# Fitting a nanobody to ubiquitin-related modifier 1

The site on ubiquitin-related modifier 1 posed a problem of mixed chemistry. It set hydrophobic strand residues beside loops with exposed backbone and a group of acidic side chains. Covering such a surface displaces water, which pays off over nonpolar groups but is costly for polar ones left without a partner.

The target sequence: MSKPVTVTLEFSGGLETVFNNIKSRKVTIPAPEDGKTLDMGYVVKYLADNLLKGNRDMFVLADKIRPGILVLINDADWELEGEEEYEPKDGDSLLFVSTLHGG

The starting nanobody: QVQLVESGGGLVQPGGSLRLSCAASGFPIGHNMMTWVRQAPGKGPEWIADIHRGRTFLRDDSTKGRFTISRDNAKNTLYLQMTSLKPEDTALYYCTAIVNLGPRMRRPEIYRGPGTQVTVSS

Numbering ran sequentially along each chain, without an antibody scheme. Each round made changes to the best design so far, the template, and was judged against it. All structures and effects came from computational predictions and comparisons between them, not from measurement.

## Round 1: D50N+N100R

In the binder's CDR2, D50 lay against target P67 and G68 and hydrogen-bonded to the G68 backbone. N100, in CDR3, had no stable partner.

The pair came out far ahead in the prediction and became the template. N50 lost the hydrogen bond, while R100 reached target L72 and bonded to the D75 backbone. Arginine's reach plausibly helped, though neither change was tested alone.

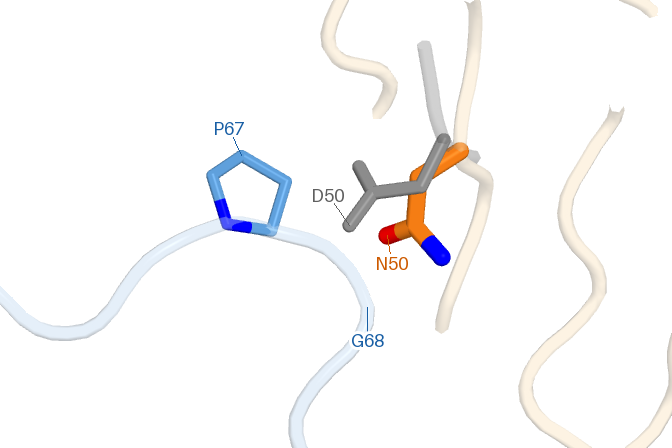
D50N beside target P67 and G68, with the old side chain gray, the new one orange and target residues blue. Throughout, dashed lines are the polar contacts of just the one model drawn; the discussion ignores those that don't recur across predictions.

## Round 2: F57R+L58Y+P108V

Binder F57 rested on target P67, and its neighbor L58 made no lasting contact. In CDR3, P108 sat among target L70, L72, L95 and V97.

The predicted loss was large, and the template stayed. The variant could not be placed reliably, so no contacts could explain the result.

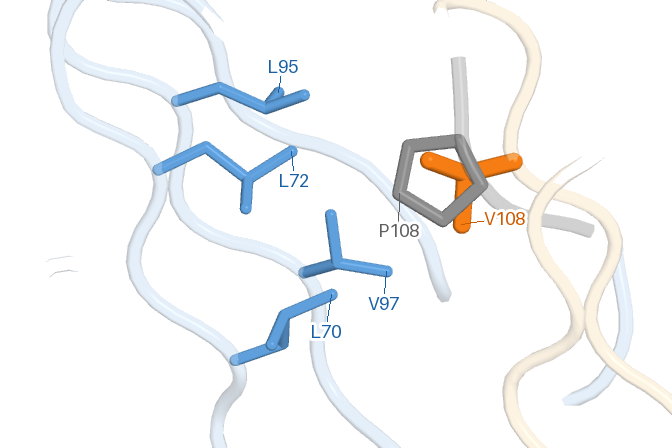
P108V with target L70, L72, L95 and V97.

## Round 3: F57R+L58Y

The same CDR2 changes came with P108 intact, again replacing the ring on target P67 and the unengaged leucine beside it.

This variant too was predicted to bind far worse and was dropped. Its placement remained uncertain, but the CDR2 pair evidently sufficed for a loss on this template.

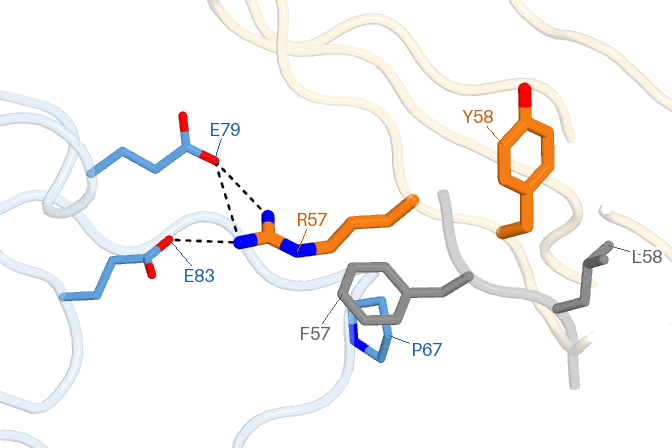
F57R+L58Y with target P67, E79 and E83.

## Round 4: N50D+F57R+P108V

Binder N50 touched target P67 and G68, F57 shared that proline, and P108 covered the target's hydrophobic strands.

The modelled interaction got much weaker, so nothing was kept. D50 regained its bond to target G68 and R57 still met P67, but V108 held only target V97. Poorer coverage of the strands was one likely cost.

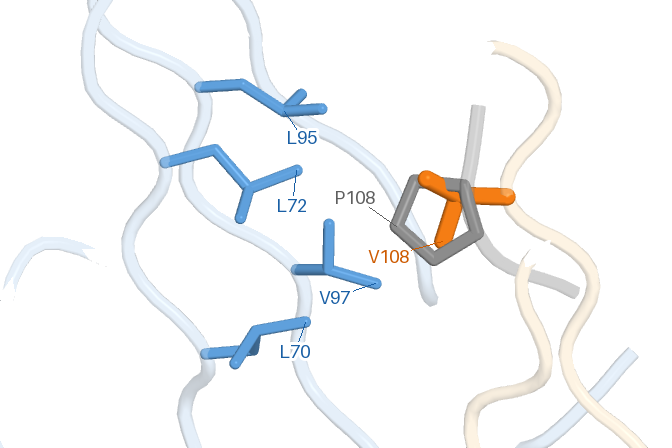
P108V shown against target L70, L72, L95 and V97.

## Round 5: F57R+L58Y+M105S

Of the binder residues replaced here, only F57 had a steady partner, target P67.

The combination fell far behind in the prediction and was set aside. R57 stayed on target P67 and formed a salt bridge with E83, while Y58 and S105 merely grazed target P67 and D75, respectively. These contacts did not explain the loss.

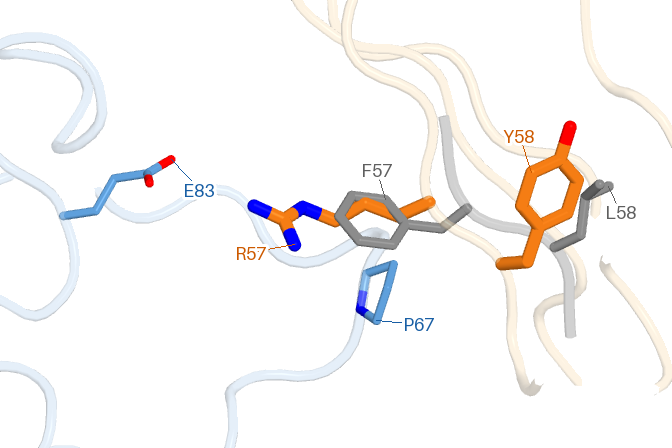
F57R+L58Y with target P67 and E83.

## Round 6: M33D+R55D+R100G

In CDR1, M33 lay across target G68, I69 and L70. Binder R55 paired with target E83, and R100 engaged target L72 and D75.

The changes were predicted to impair binding severely, and the template stood. D33 only brushed target G68 and T99, while D55 and G100 found no stable partners. Adding acids and removing arginines probably suited this acidic site poorly.

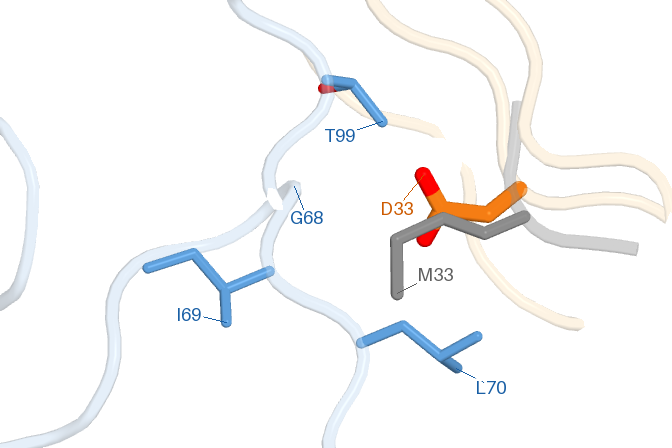
M33D with target G68, I69, L70 and T99.

## Round 7: F57R+P108V

This pair replaced the binder's ring on target P67 and its proline on target L70, L72, L95 and V97.

A large predicted loss left the template in place. R57 kept target P67, but V108 again reached only V97, suggesting that proline's compact ring, or the loop shape it imposed, fitted the strands better.

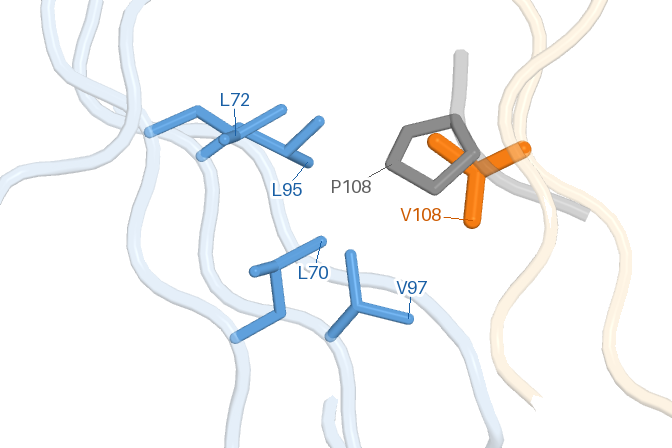
P108V alongside target L70, L72, L95 and V97.

## Round 8: N50D+F57R+L58Y

All the changes fell in CDR2, where N50 met target P67 and G68, F57 met P67, and L58 had no regular contact.

The modelled interaction got much stronger, and this became the template. D50 bonded to the backbone of target G68 and R57 to that of I69, while Y58 skimmed P67. Binder W47 also gained target M58.

Only N50D separated this variant from round 3, so aspartate was decisive in this setting, perhaps because its charge helped orient R57. Yet D50 and R57 had not sufficed in round 4, which carried P108V and lacked L58Y.

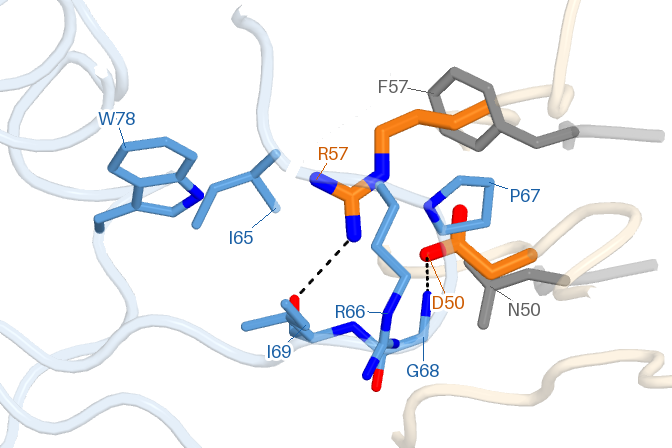
F57R+N50D with target I65, R66, P67, G68, I69 and W78.

## Round 9: R53Y+M105S

In CDR2, R53 formed a salt bridge with target D77 and leaned on E79. M105, in CDR3, had no steady partner.

The variant was predicted to bind better and took over as template. Y53 hydrogen-bonded to target D77 and lay against D77, E79 and L80, while binder H52 moved its hydrogen bond from D77 to E79. S105 remained unengaged. Tyrosine's combination of ring and hydroxyl seemed the likelier contributor, though it was not isolated.

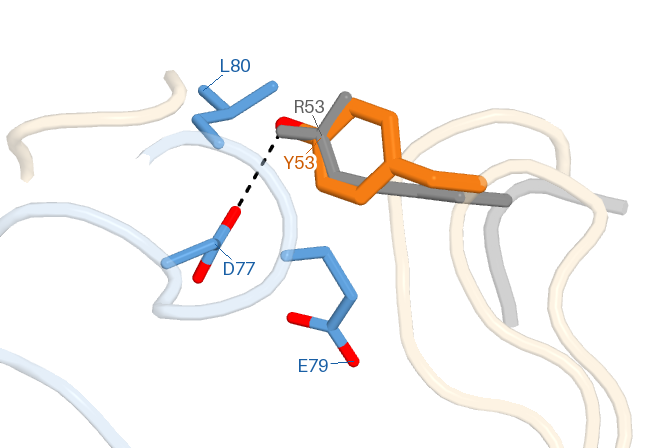
R53Y with target D77, E79 and L80.

## Round 10: M33F+R57T+I110T

Binder M33 covered target G68 through L70, R57 held P67 and the I69 backbone, and I110 in CDR3 spanned target V97 through T99.

The prediction put this variant far behind, and it was dropped. In a shifted pose, F33 kept methionine's partners, but T57 lost the backbone bond and T110 retained only target T99. The threonines may have been too short.

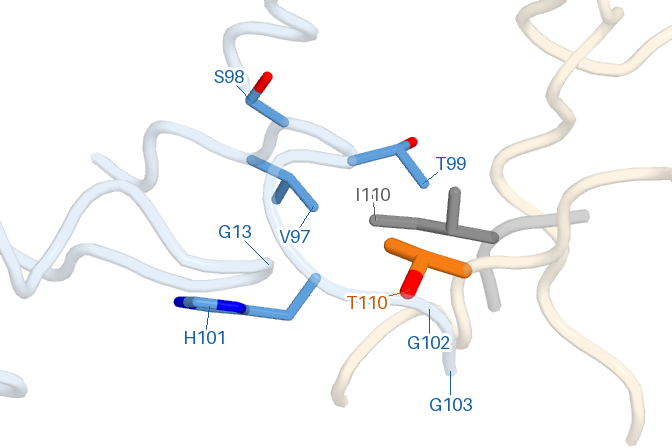
I110T with target residues including V97, S98 and T99.

## Round 11: T35Q+R100F+P103A

Binder T35 touched target G68, and P103 grazed D75. R100 now had a salt bridge to target D77, besides its contacts with L72 and the D75 backbone.

Predicted binding was much worse, so the template held. The pose shifted, Q35 bonded to target G68 and T99, and A103 had no steady contact. F100 covered target L70 and L72 but lacked arginine's polar links, which may have outweighed the gains.

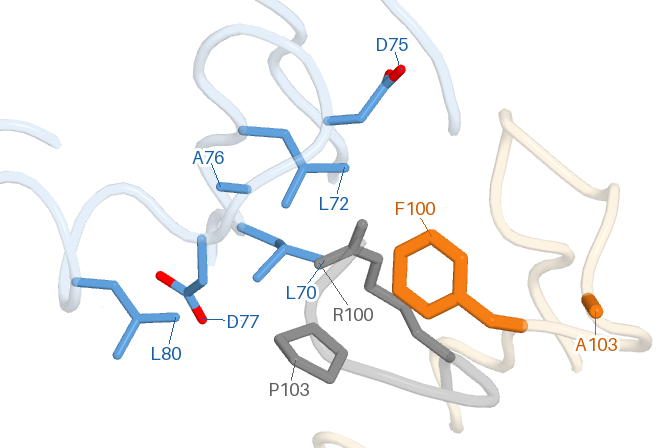
R100F+P103A with target residues including L70, L72, D75 and D77.

## Round 12: H52Y+Y53R+Y58I

Binder H52 and Y53 hydrogen-bonded to target E79 and D77, respectively, and Y58 lightly touched P67.

The result was a large predicted loss, and nothing carried forward. As the pose moved, Y52 took over the bond to target D77, R53 scarcely reached L80, and I58 had no stable contact. The H52 and Y53 pairing probably fitted these acids better.

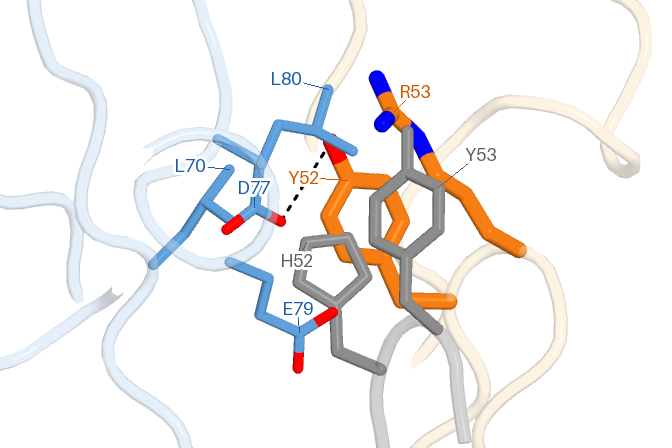
H52Y+Y53R with target L70, D77, E79 and L80.

## Round 13: Y53A+R100N+I110E

Binder Y53 and R100 both engaged target D77 and its surroundings, while I110 lay along target V97 through T99.

The modelled interaction weakened greatly, leaving the template unchanged. A53 only skimmed target E79, N100 disengaged, and E110 met target G13, V97 and T99. Lost polar bonds and a charge placed against valine were both plausible costs.

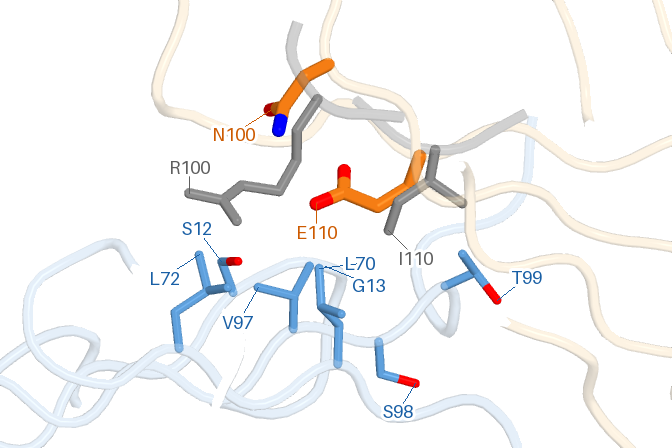
I110E+R100N with target residues including G13, L72, V97 and T99.

## Round 14: R57Y+R59M

Binder R57 held target P67 and the I69 backbone. Nearby, binder R59 paired with target D57 and rested on L61.

This pair came out behind in the prediction and was not kept. Y57 lay along target I65 through P67 and bonded to the I65 backbone, whereas M59 made only glancing contacts. The new packing apparently failed to repay the lost salt bridge and I69 bond.

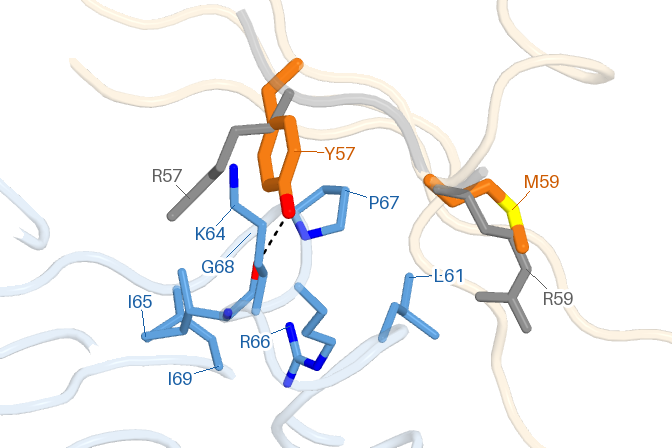
R57Y+R59M with target residues including L61, I65, R66, P67 and I69.

## Round 15: D50M+Y53H+R106Y

Binder D50 bonded to the target's G68 backbone and Y53 to its D77, while R106 in CDR3 formed a salt bridge with target D75.

Together the changes were predicted to impair binding greatly and were discarded. The nanobody shifted, leaving M50 faintly touching target D77, Y106 grazing target E10, and H53 unpartnered. Losing several polar anchors at once probably let it slide.

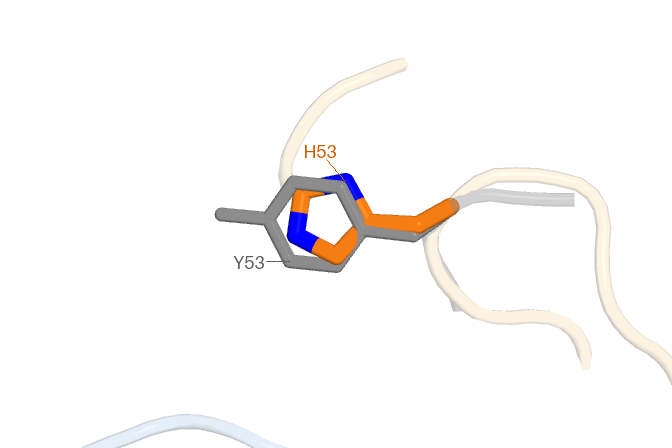
Y53H, with the old binder laid onto the new pose and no target residue close enough to draw.

## Round 16: M33W+D50I+R100W

Binder M33 and D50 met the target loop around G68, while R100 joined target L72, D75 and D77.

The variant trailed far behind in the prediction, and the template stayed. It adopted a different pose, with both tryptophans on target L72 and I50 just reaching L70. Hydrophobic bulk apparently could not replace the directional bonds.

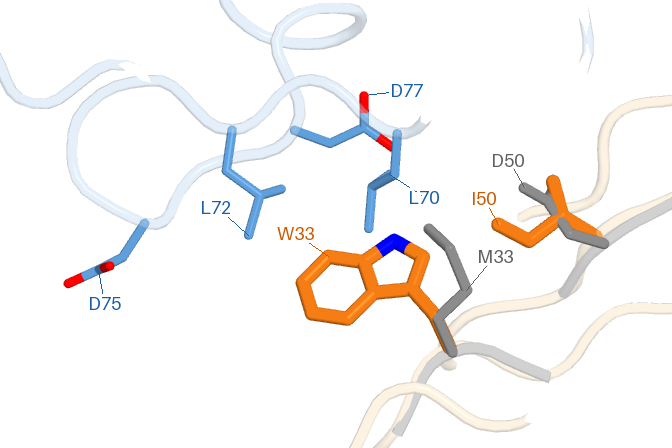
M33W+D50I with target L70, L72, D75 and D77, the old binder laid onto the new pose.

## Round 17: I98S+R100H

In CDR3, I98 sat on target L70 and V97, and R100 stretched from target L72 to D75 and D77.

Predicted binding fell sharply, and neither change was kept. No reliable placement emerged, so lost hydrophobic cover and shorter reach remained only guesses at the cause.

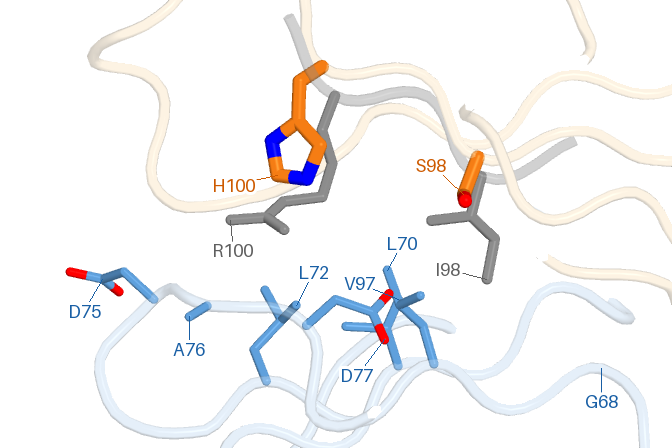
R100H+I98S with target residues including L70, L72, D75, D77 and V97.

## Round 18: P103K+R104I

Binder P103 brushed target D75, and R104 hydrogen-bonded to the backbone of target N74.

The prediction came out about level, and the template was retained. K103 had no steady partner, I104 grazed target D75, and binder R106 lost its salt bridge to that aspartate. These CDR3 contacts therefore seemed to contribute little.

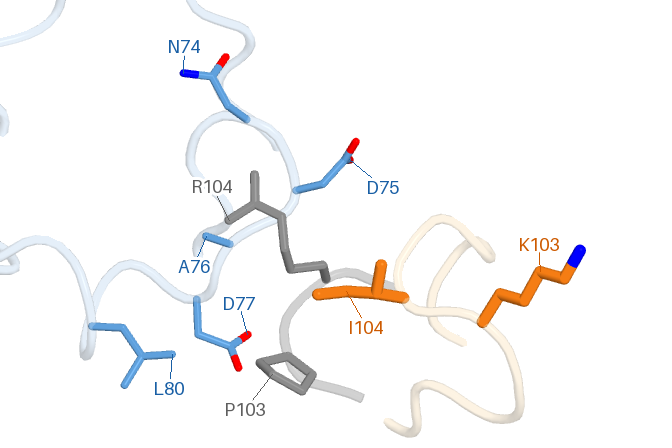
R104I+P103K with target N74, D75, A76, D77 and L80.

## The design carrying R53Y+F57R+L58Y+N100R+M105S

The best design overall was the template from round 9. It was predicted to bind far better than the start, with a confidently modelled interface.

Its sequence: QVQLVESGGGLVQPGGSLRLSCAASGFPIGHNMMTWVRQAPGKGPEWIADIHYGRTRYRDDSTKGRFTISRDNAKNTLYLQMTSLKPEDTALYYCTAIVRLGPRSRRPEIYRGPGTQVTVSS

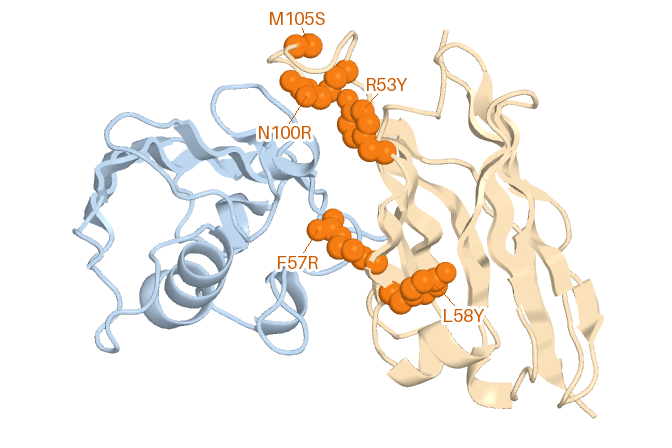
The whole final complex, with the target pale blue, the binder pale orange and side chains that differ from the start as orange spheres.

## What the predictions favored

Over the target's hydrophobic strands around L70 and V97, the predictions favored nonpolar binder residues: M33, I98, P108 and I110. Along the target loop from P67 to I69, they favored backbone hydrogen bonds from binder D50 and R57. That arginine came out ahead only in the company of both D50 and Y58.

Facing the target's acids, the preference was for hydrogen-bond donors and positive charge. Binder H52 and Y53 offered polar rings to target E79 and D77, R55 paired with target E79 and E83, and R59 with target D57. Binder R100 served both chemistries, lying on target L72 while reaching D75 and D77. Binder positions 103 to 105 appeared more tolerant.

Because changes came in groups, the warnings applied to combinations. The predictions disfavored those that put small polar or acidic residues over the strands, replaced binder P108 with valine, removed R100, or traded D50 for a hydrophobic side chain.